# Nanobody replacements against an ESAT-6-like protein from Eubacteriales

Target sequence: MGKMTVTPQTMNTIANDIENKINDWTDAVQKIYKLKDEMDAMWDGTANDAFNNMFAEDAPKFNNLAKLMQEYSTAIKTAANKYIQGEEEVKGIVSKR

Starting nanobody, numbered sequentially along the chain: QVQLQESGGGLVQAGGSLRLSCAASEHISSSYAMGWFRQAPGKEREFVAAIGGRDDSTYYADSVKGRFTISRDNAKRTQYLQMSSLKPEDTAVYYCAAAFLFDTNYREEGFAYWGQGTQVTVSS

This is the structural model for those sequences.
Amino acid sequence: MGKMTVTPQTMNTIANDIENKINDWTDAVQKIYKLKDEMDAMWDGTANDAFNNMFAEDAPKFNNLAKLMQEYSTAIKTAANKYIQGEEEVKGIVSKR
Amino acid sequence: QVQLQESGGGLVQAGGSLRLSCAASEHISSSYAMGWFRQAPGKEREFVAAIGGRDDSTYYADSVKGRFTISRDNAKRTQYLQMSSLKPEDTAVYYCAAAFLFDTNYREEGFAYWGQGTQVTVSS
């Protein structure tokens, strides 16, 4: 496997990949919750209550993980932009000759 | 960082209308749900309304059904709460929120991003 060179372009590619992964796995989890709701409509009793509580307790955990991944993506994009700004500032100084 | 910013709050007479807006400062990876909670003085924060990101399904607290309508404009990264037939008991600070995964139990702990809140005051 070749080694990826760190540039603003590769940084933004990684950030976009992270966001695509967030979308893919949260879509899968959302399908699980939809199935849970369909089963809840068909299934009564104490076992059903415990089952539903498990999903209700886990939803914040999934959202917290997605938030962390989004924060990494945002931080990577911010760093890429600072790199671009530094290059443009130097270019502007050199060009004033 | 993603920030949510509410607008459109203010003072209104009972029976009147207001529209609240909530805009996200940056792109959040797709399919997130948006919602509104409110907190009246001396009370706990309570769910008001939500719109799902994947199918635009809408959800309302019983106390606001038929009077409030939630909608969204994904191109502007903005959601709206149209409030009609306002009552003094609707007086509260209204908070915008967003979640990557929406669970229909409306727990506030399941929301990842929050706004600072906007005051709505309904006078009799």
């Amino acid at each position: 496997m070749g080694k990826m060179t760190v540039t603003p372009q590769t940084m933004n590619t990684i950030a976009n990949d992270i966001e695509n992964k967030i979308n893919d796995w949260t879509d899968a989890v959302q399908k699980i919750y939809k199935l849970k709701d369909e089963m809840d409509a068909m299934w009564d009793g104490t076992a059903n209550d415990a089952f539903n509580n498990m999903f209700a307790e886990d939803a914040p955990k999934f959202n917290n993980l997605a938030k962390l991944m989004q924060e990494y993506s945002t931080a990577i994009k911010t760093a890429a932009n600072k790199y671009i700004q530094g290059e443009e500032e130097v270019k502007g100084i050199v060009s004033k000759r | 960082q993603v920030q949510l910013q509410e607008s459109g709050g203010g003072l209104v007479q009972a029976g009147g209308s207001l529209r609240l807006s909530c805009a996200a400062s940056e792109h959040i990876s797709s399919s997130y749900a948006m919602g509104w909670f409110r907190q009246a003085p001396g009370k706990e924060r309570e769910f008001v309304a939500a719109i799902g990101g994947r199918d635009d399904s809408t959800y309302y607290a019983d106390s606001v059904k038929g009077r409030f309508t939630i909608s969204r404009d994904n191109a502007k990264r903005t959601q709206y709460l149209q409030m009609s037939s306002l009552k003094p008991e609707d007086t509260a600070v209204y908070y915008c929120a967003a979640a990557f995964l929406f669970d229909t139990n409306y727990r506030e702990e399941g929301f990842a991003y929050w706004g600072q809140g906007t005051q709505v005051t309904v006078s009799s």

All structures and binding effects described here come from computational prediction rather than measurement.

## S29→K / T104→S

Computed S29→K / T104→S vs. the starting design: strongly positive for binding. In CDR1, S29 lies against target E19 and I22, with a backbone hydrogen bond to Q70. K29 trades these for a salt bridge with E19. In CDR3, T104 only grazes target D37, whereas S104 hydrogen-bonds to it. Both new side chains suit acidic partners, though their shares of the gain cannot be separated. This candidate becomes the incumbent, the best design so far.

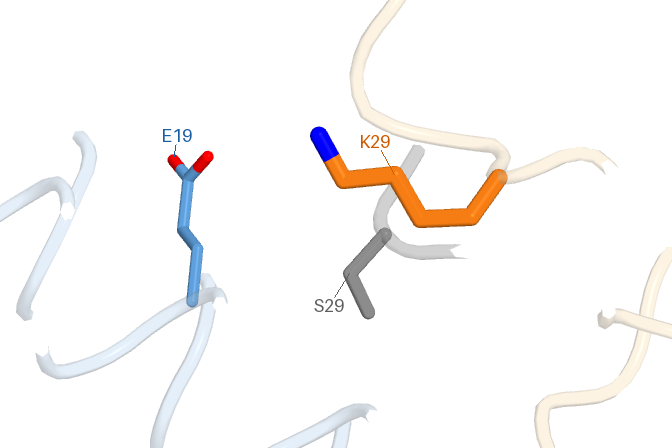
S29→K near target E19, with the old binder overlaid on the new pose, the old side chain gray, the new one orange and target residues blue. The close-ups each come from a single predicted structure, whose polar contacts are dashed; the description keeps to bonds found in a majority of the models.

## F100→P

If F100→P were made, binding would probably be severely compromised relative to the incumbent. The CDR3 ring of F100 spans target I22, T26, N63, A66 and K67, and its backbone hydrogen-bonds to N63. Proline reaches only N63 and A66 and loses that bond. Its short ring and missing amide hydrogen plausibly cost both surface coverage and backbone anchoring. F100 stays.

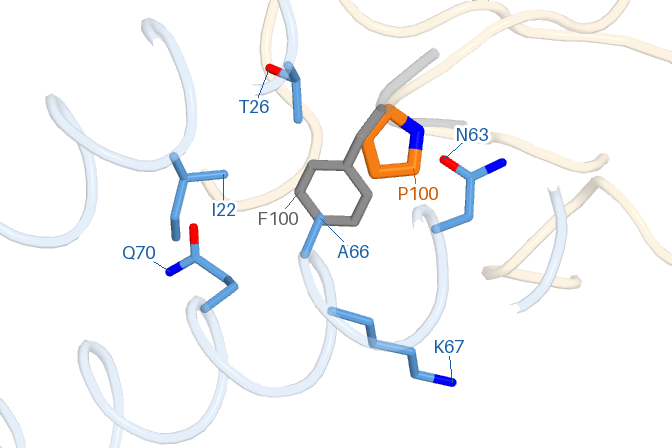
F100→P with target I22, T26, N63, A66, K67 and Q70.

## K29→D / S31→K / D103→N

Following K29→D / S31→K / D103→N, the binder is predicted to bind far less tightly than the incumbent. No reliable docking emerges, so only the old contacts offer clues. Binder K29 pairs with target E19, which aspartate would likely repel. S31 hydrogen-bonds to target N23, while D103 in CDR3 rests against target Y33 and A59 and forms a salt bridge with K36 that neutral asparagine cannot make. The candidate is dropped.

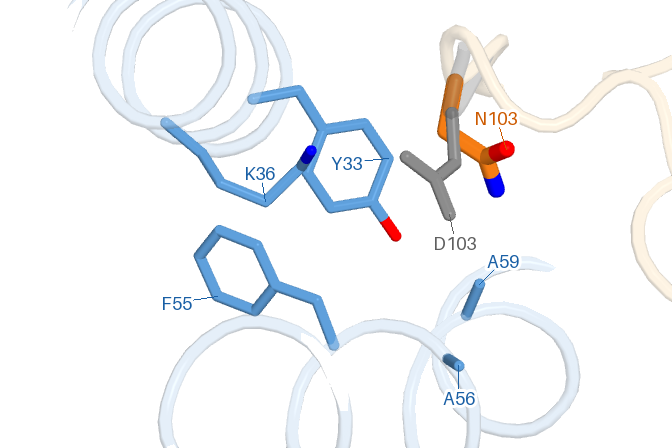
D103→N with target Y33, K36, F55, A56 and A59.

## S31→Q / D103→S

Computed S31→Q / D103→S vs. the incumbent: strongly negative for binding. The model cannot place this candidate with confidence. Glutamine may be too long to reproduce the bond from binder S31 to target N23, and serine removes the charge facing target K36. Both positions change together again, so neither can be blamed alone, and neither replacement is kept.

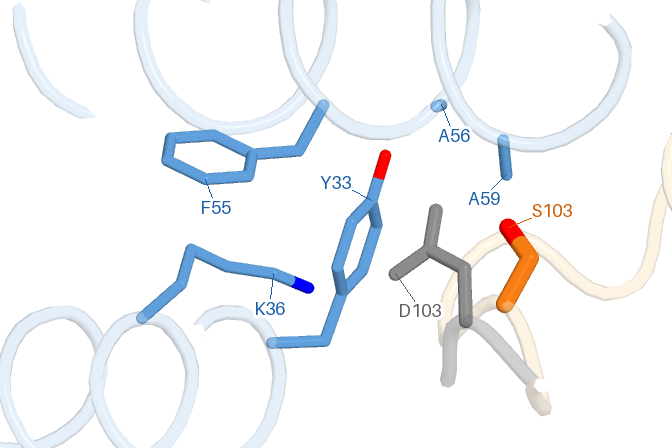
D103→S overlaid on the earlier pose, with target Y33, K36, F55, A56 and A59.

## F100→R / F102→V / D103→M

If F100→R / F102→V / D103→M were made, binding would probably be much weaker than the incumbent's. The binding mode becomes uncertain. Arginine puts a positive charge where the binder's ring lies against target I22, A66 and K67, and methionine cannot form the salt bridge to target K36. Binder F102 bonds to target Q30 through its backbone, making valine's effect harder to judge. The incumbent stands.

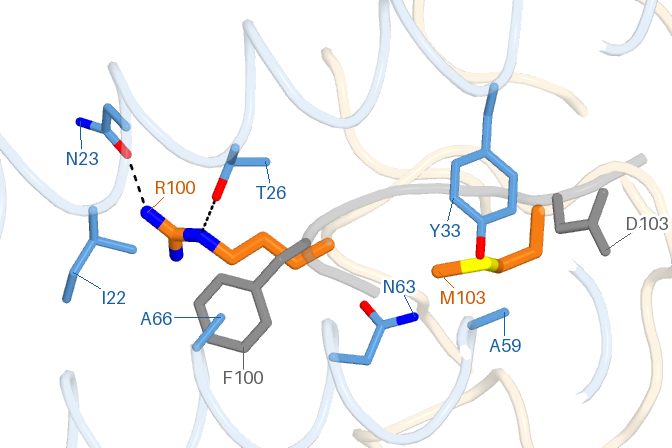
F100→R / D103→M with target I22, N23, T26, Y33, A59, N63 and A66.

## A99→H / F100→N / E109→F

Following A99→H / F100→N / E109→F, predicted binding falls far below the incumbent's. There is no trustworthy model of this complex. In the incumbent's CDR3, A99 brushes target N63 and E109 leans on target P60. Bulky rings at those positions could crowd the loop, while the small, polar N100 probably cannot cover the surface that phenylalanine does. All are discarded.

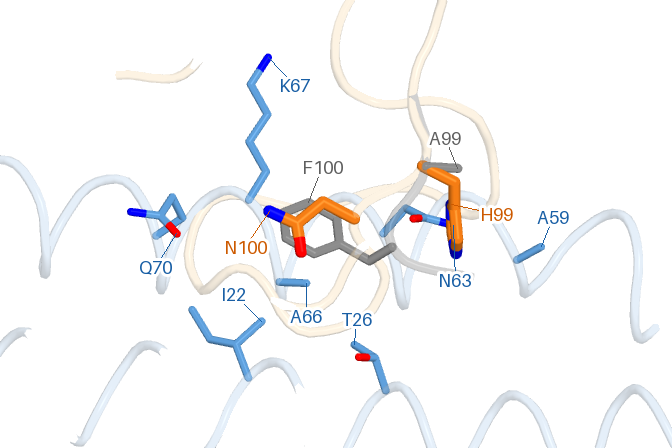
F100→N / A99→H overlaid on the earlier pose, with target I22, T26, A59, N63, A66, K67 and Q70.

## Y32→V / L101→S / R107→V

Computed Y32→V / L101→S / R107→V vs. the incumbent: a large loss for binding. The candidate finds no dependable orientation. Binder L101 in CDR3 nestles among target T26, V29, Q30, Y33 and F62, a largely nonpolar site that serine would leave underfilled. That is a plausible cause, although the binder also gives up Y32, which skims target I22, N23 and T26, and R107, which touches target A56. Nothing carries forward.

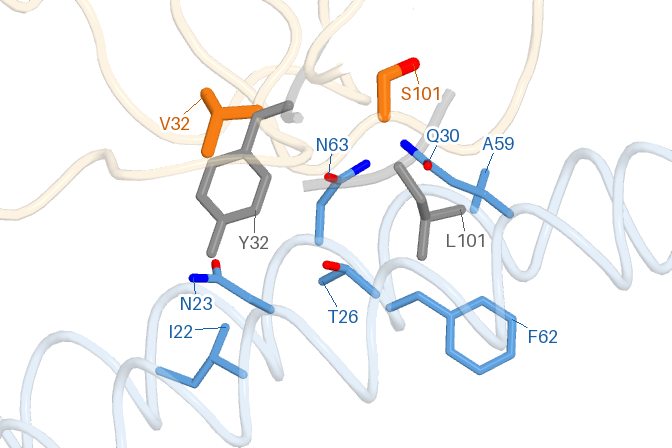
L101→S / Y32→V with target I22, N23, T26, Q30, A59, F62 and N63.

## A99→P / N105→E

If A99→P / N105→E were made, binding would probably suffer badly against the incumbent. The docking is unresolved, and the old contacts explain little: binder A99 only grazes target N63, and N105 is marginally near target K36, N52 and A56. Proline might distort CDR3 just ahead of F100 and L101, but this is conjecture. The incumbent is unchanged.

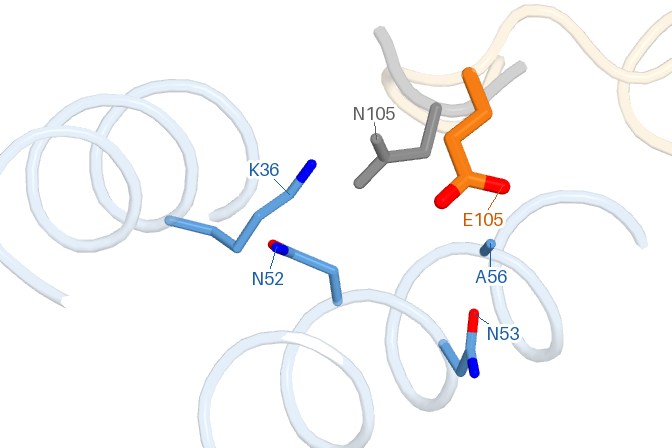
N105→E overlaid on the earlier pose, with target K36, N52, N53 and A56.

## L101→F / D103→E / S104→N

Following L101→F / D103→E / S104→N, the binder is expected to bind less tightly than the incumbent. F101 occupies much of leucine's site and reaches target A59, but loses T26 and the backbone bond to N63. E103 keeps its charge yet no longer pairs with target K36, and N104 gives up the hydrogen bond to target D37. The larger side chains seem to spoil the spacing of these polar interactions. The candidate is set aside.

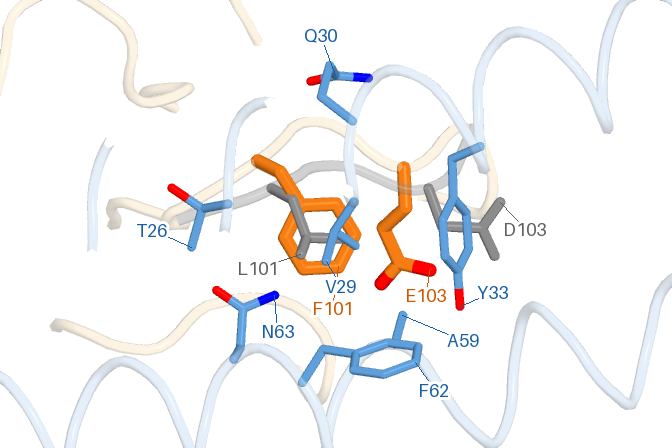
L101→F / D103→E with target T26, V29, Q30, Y33, A59, F62 and N63.

## F102→R

Computed F102→R vs. the incumbent: strongly unfavorable for binding. Arginine gains a salt bridge with target D37 in place of the backbone bond to target Q30, and the binder moves on the target. Despite new contacts elsewhere, binder K29 loses its pairing with target E19, and S31 and R54 lose their hydrogen bonds to target N23 and T26. The new charge pair apparently costs more in overall fit than it returns. F102 stays.

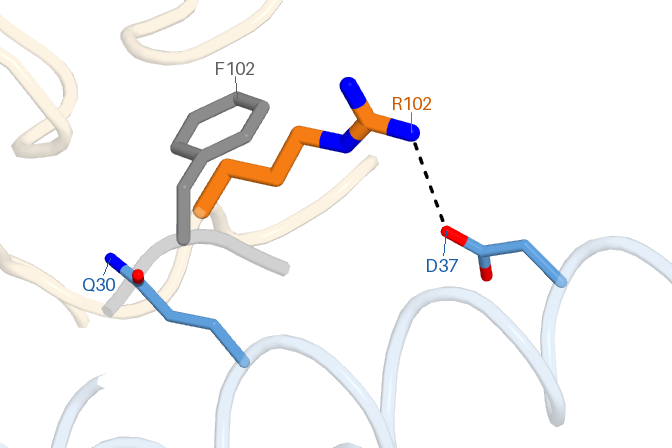
F102→R with target Q30 and D37.

## Y32→L / F102→W / G110→A

If Y32→L / F102→W / G110→A were made, binding would probably be compromised compared with the incumbent. W102 preserves the backbone bond to target Q30, and A110 in CDR3 preserves the one to N63 while adding contact with A59. L32, however, falls out of regular contact. The binder also loses its K29 salt bridge, its S31 hydrogen bond and the contact of F100 with target T26, suggesting a poorer fit around CDR1. The incumbent holds.

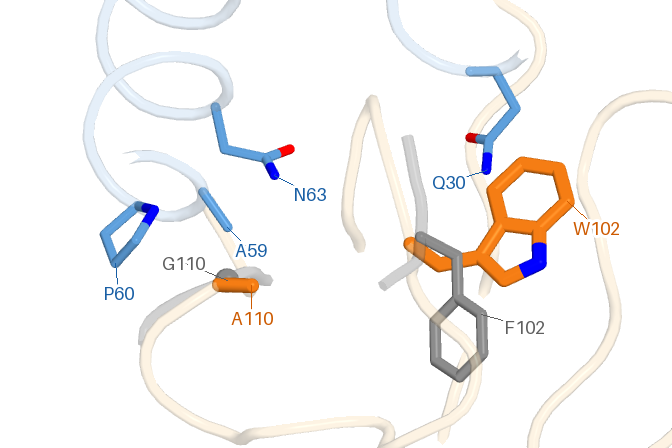
G110→A / F102→W with target Q30, A59, P60 and N63.

## L101→I

Following L101→I, the binder is predicted to bind more tightly than the incumbent. Isoleucine retains target T26, V29, Q30 and Y33 and the backbone bond to N63, although it lacks leucine's contact with F62 in this model. The contacts therefore do not explain the gain. Branching nearer the backbone may steady the loop while keeping a suitable nonpolar volume. This candidate becomes the incumbent.

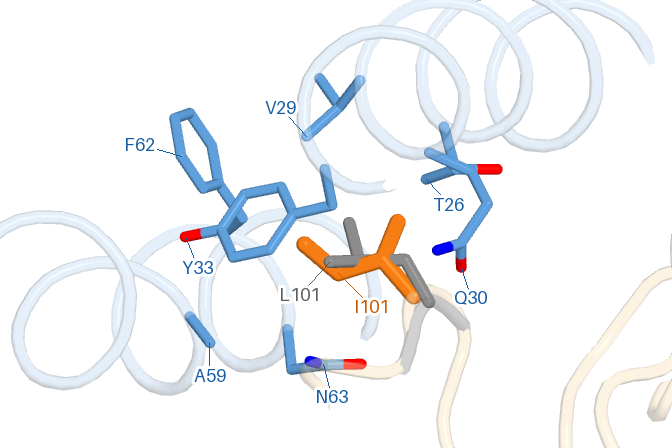
L101→I with target T26, V29, Q30, Y33, A59, F62 and N63.

## R54→M / Y113→G

Computed R54→M / Y113→G vs. the incumbent: heavily negative for binding. In CDR2, R54 hydrogen-bonds to target T26 and forms a salt bridge with D27. Methionine lies along target D27, Q30 and K31 but makes neither bond. At the end of CDR3, glycine removes the ring resting against target K67. Either loss could matter, and new CDR1 contacts evidently do not compensate. Both replacements are rejected.

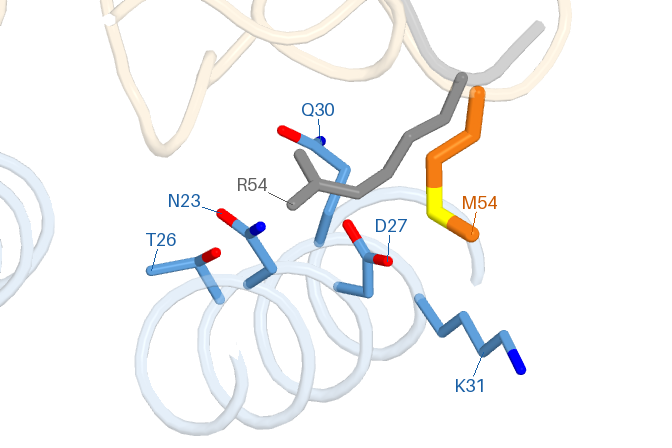
R54→M with target N23, T26, D27, Q30 and K31.

## Y32→K / F100→Y / A112→V

If Y32→K / F100→Y / A112→V were made, binding would probably improve on the incumbent's. Y100 keeps an aromatic ring against target I22, T26, A66 and K67, along with the backbone bond to N63. V112 in CDR3 retains alanine's contact and backbone bond with target K67 and extends to N63 and N64. K32 only brushes target N23. Binder H27 gains a backbone bond to target Q70, while S31 loses its bond to N23. Valine's wider coverage may help, but no replacement is isolated. Together they define the new incumbent.

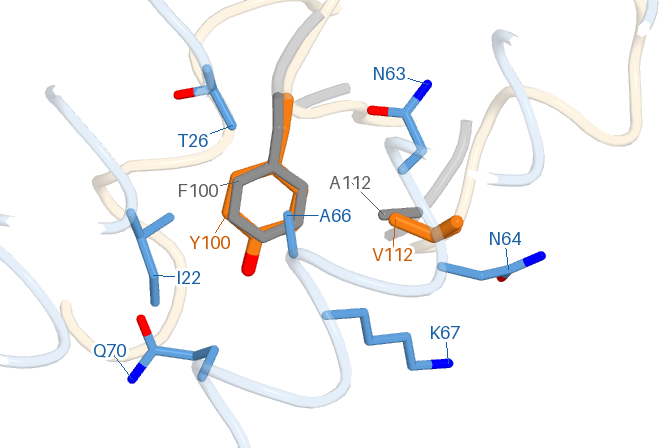
F100→Y / A112→V with target I22, T26, N63, N64, A66, K67 and Q70.

## Y100→S

Following Y100→S, the binder is expected to bind far less tightly than the incumbent. The model no longer settles on a credible complex. Serine offers a hydroxyl but no ring to bridge target I22, T26, A66 and K67. Alongside the proline, arginine and asparagine candidates, this suggests that the site wants a broad aromatic face. Y100 stays.

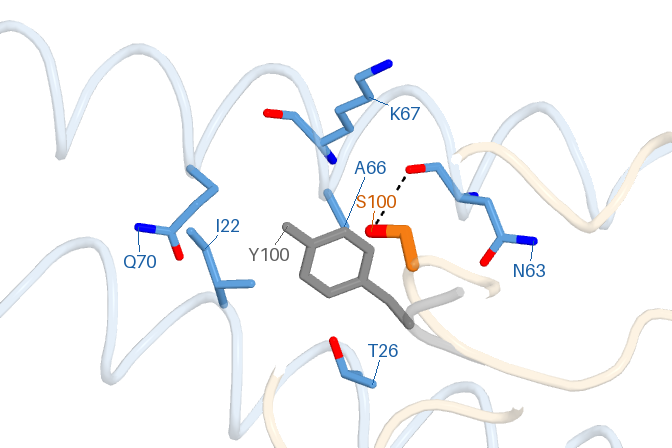
Y100→S with target I22, T26, N63, A66, K67 and Q70.

## S31→I / E108→S / G110→N

Computed S31→I / E108→S / G110→N vs. the incumbent: negative for binding. Binder positions 31 and 108 have no persistent target contact before or after, and N110 keeps the backbone bond to target N63. The effect looks indirect: despite some new CDR1 contacts, binder H27 loses its bond to target Q70, and R54 loses its bond to T26 and its close fit against D27. The candidate is dropped.

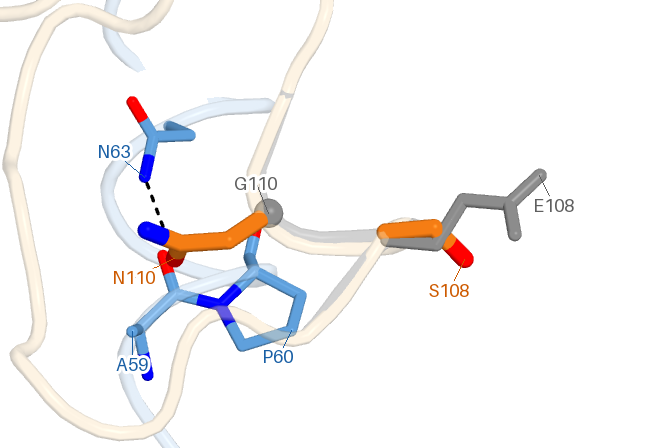
G110→N / E108→S with target A59, P60 and N63.

## M34→V / Y106→I / G110→N

If M34→V / Y106→I / G110→N were made, binding would probably stay about level with the incumbent's. Binder positions 34 and 106 make no lasting target contact in either form. N110 again holds the backbone bond to target N63 and here touches A59, while binder R54 slips away from target Q30. Asparagine thus seems tolerable at 110, hinting that the previous loss involves I31 or S108. The incumbent remains.

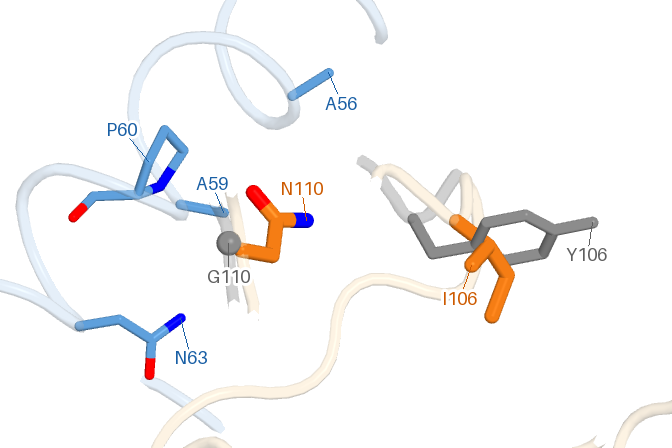
G110→N / Y106→I with target A56, A59, P60 and N63.

## I101→L / S104→N / V112→A

Following I101→L / S104→N / V112→A, predicted binding is far weaker than the incumbent's. No convincing docking is found. In the incumbent, I101 now also reaches target A59 and F62, S104 hydrogen-bonds to target K36 and D37, and V112 covers target N63, N64 and K67. Each incoming residue appears in an earlier docked model, so the size of the loss may reflect their combination in this background. None is kept.

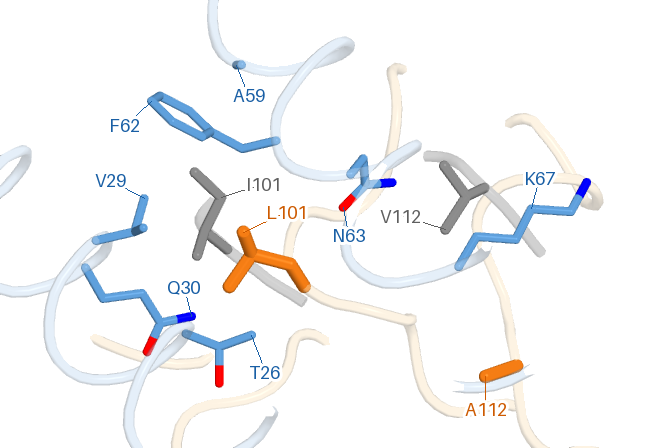
I101→L / V112→A with target T26, V29, Q30, A59, F62, N63 and K67.

## The resulting design

The best design overall carries S29→K / Y32→K / F100→Y / L101→I / T104→S / A112→V. It has a confidently modelled interface and is predicted to bind far better than the start.

Final sequence: QVQLQESGGGLVQAGGSLRLSCAASEHIKSSKAMGWFRQAPGKEREFVAAIGGRDDSTYYADSVKGRFTISRDNAKRTQYLQMSSLKPEDTAVYYCAAAYIFDSNYREEGFVYWGQGTQVTVSS

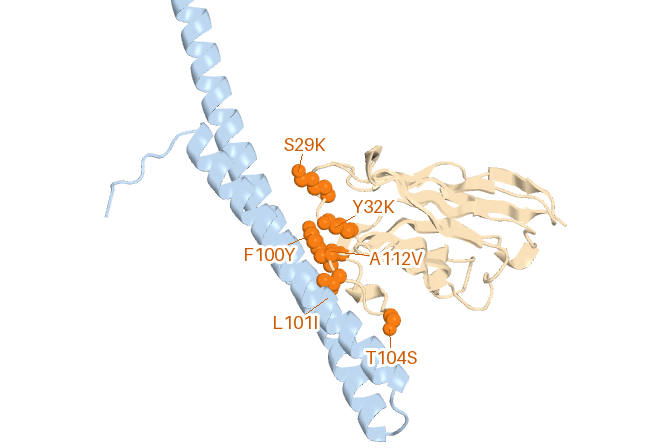
The final complex, with the target pale blue, the binder pale orange and side chains that differ from the start as orange spheres.

## What this target wants from a binder

The predictions favor a CDR3 that lays nonpolar side chains across the target's helices. Binder position 100 wants tyrosine or phenylalanine over target I22, T26, A66 and K67. Position 101 prefers isoleucine to leucine in the site lined by target V29, Y33 and F62. Valine at 112 and tyrosine at 113 cover target K67. Backbone hydrogen bonds secure this arrangement, from binder 100, 101 and 110 to target N63, from 102 to Q30 and from 112 to K67.

Around that core, the models favor well-spaced polar partners: binder D103 for target K36, S104 for K36 and D37, R54 for T26 and D27, D55 for K34, and S30 for N23. Support for these comes from contacts and combined replacements only. K29 accompanies the early gain, but its salt bridge with target E19 is not among the final model's main contacts.

The predictions argue most directly against proline or serine at 100 and arginine at 102, whose new salt bridge comes with a displaced binder. More tentatively, they disfavor a small polar residue or an aromatic ring at 101, neutralizing or lengthening D103, asparagine at 104, and removing the charge at 54.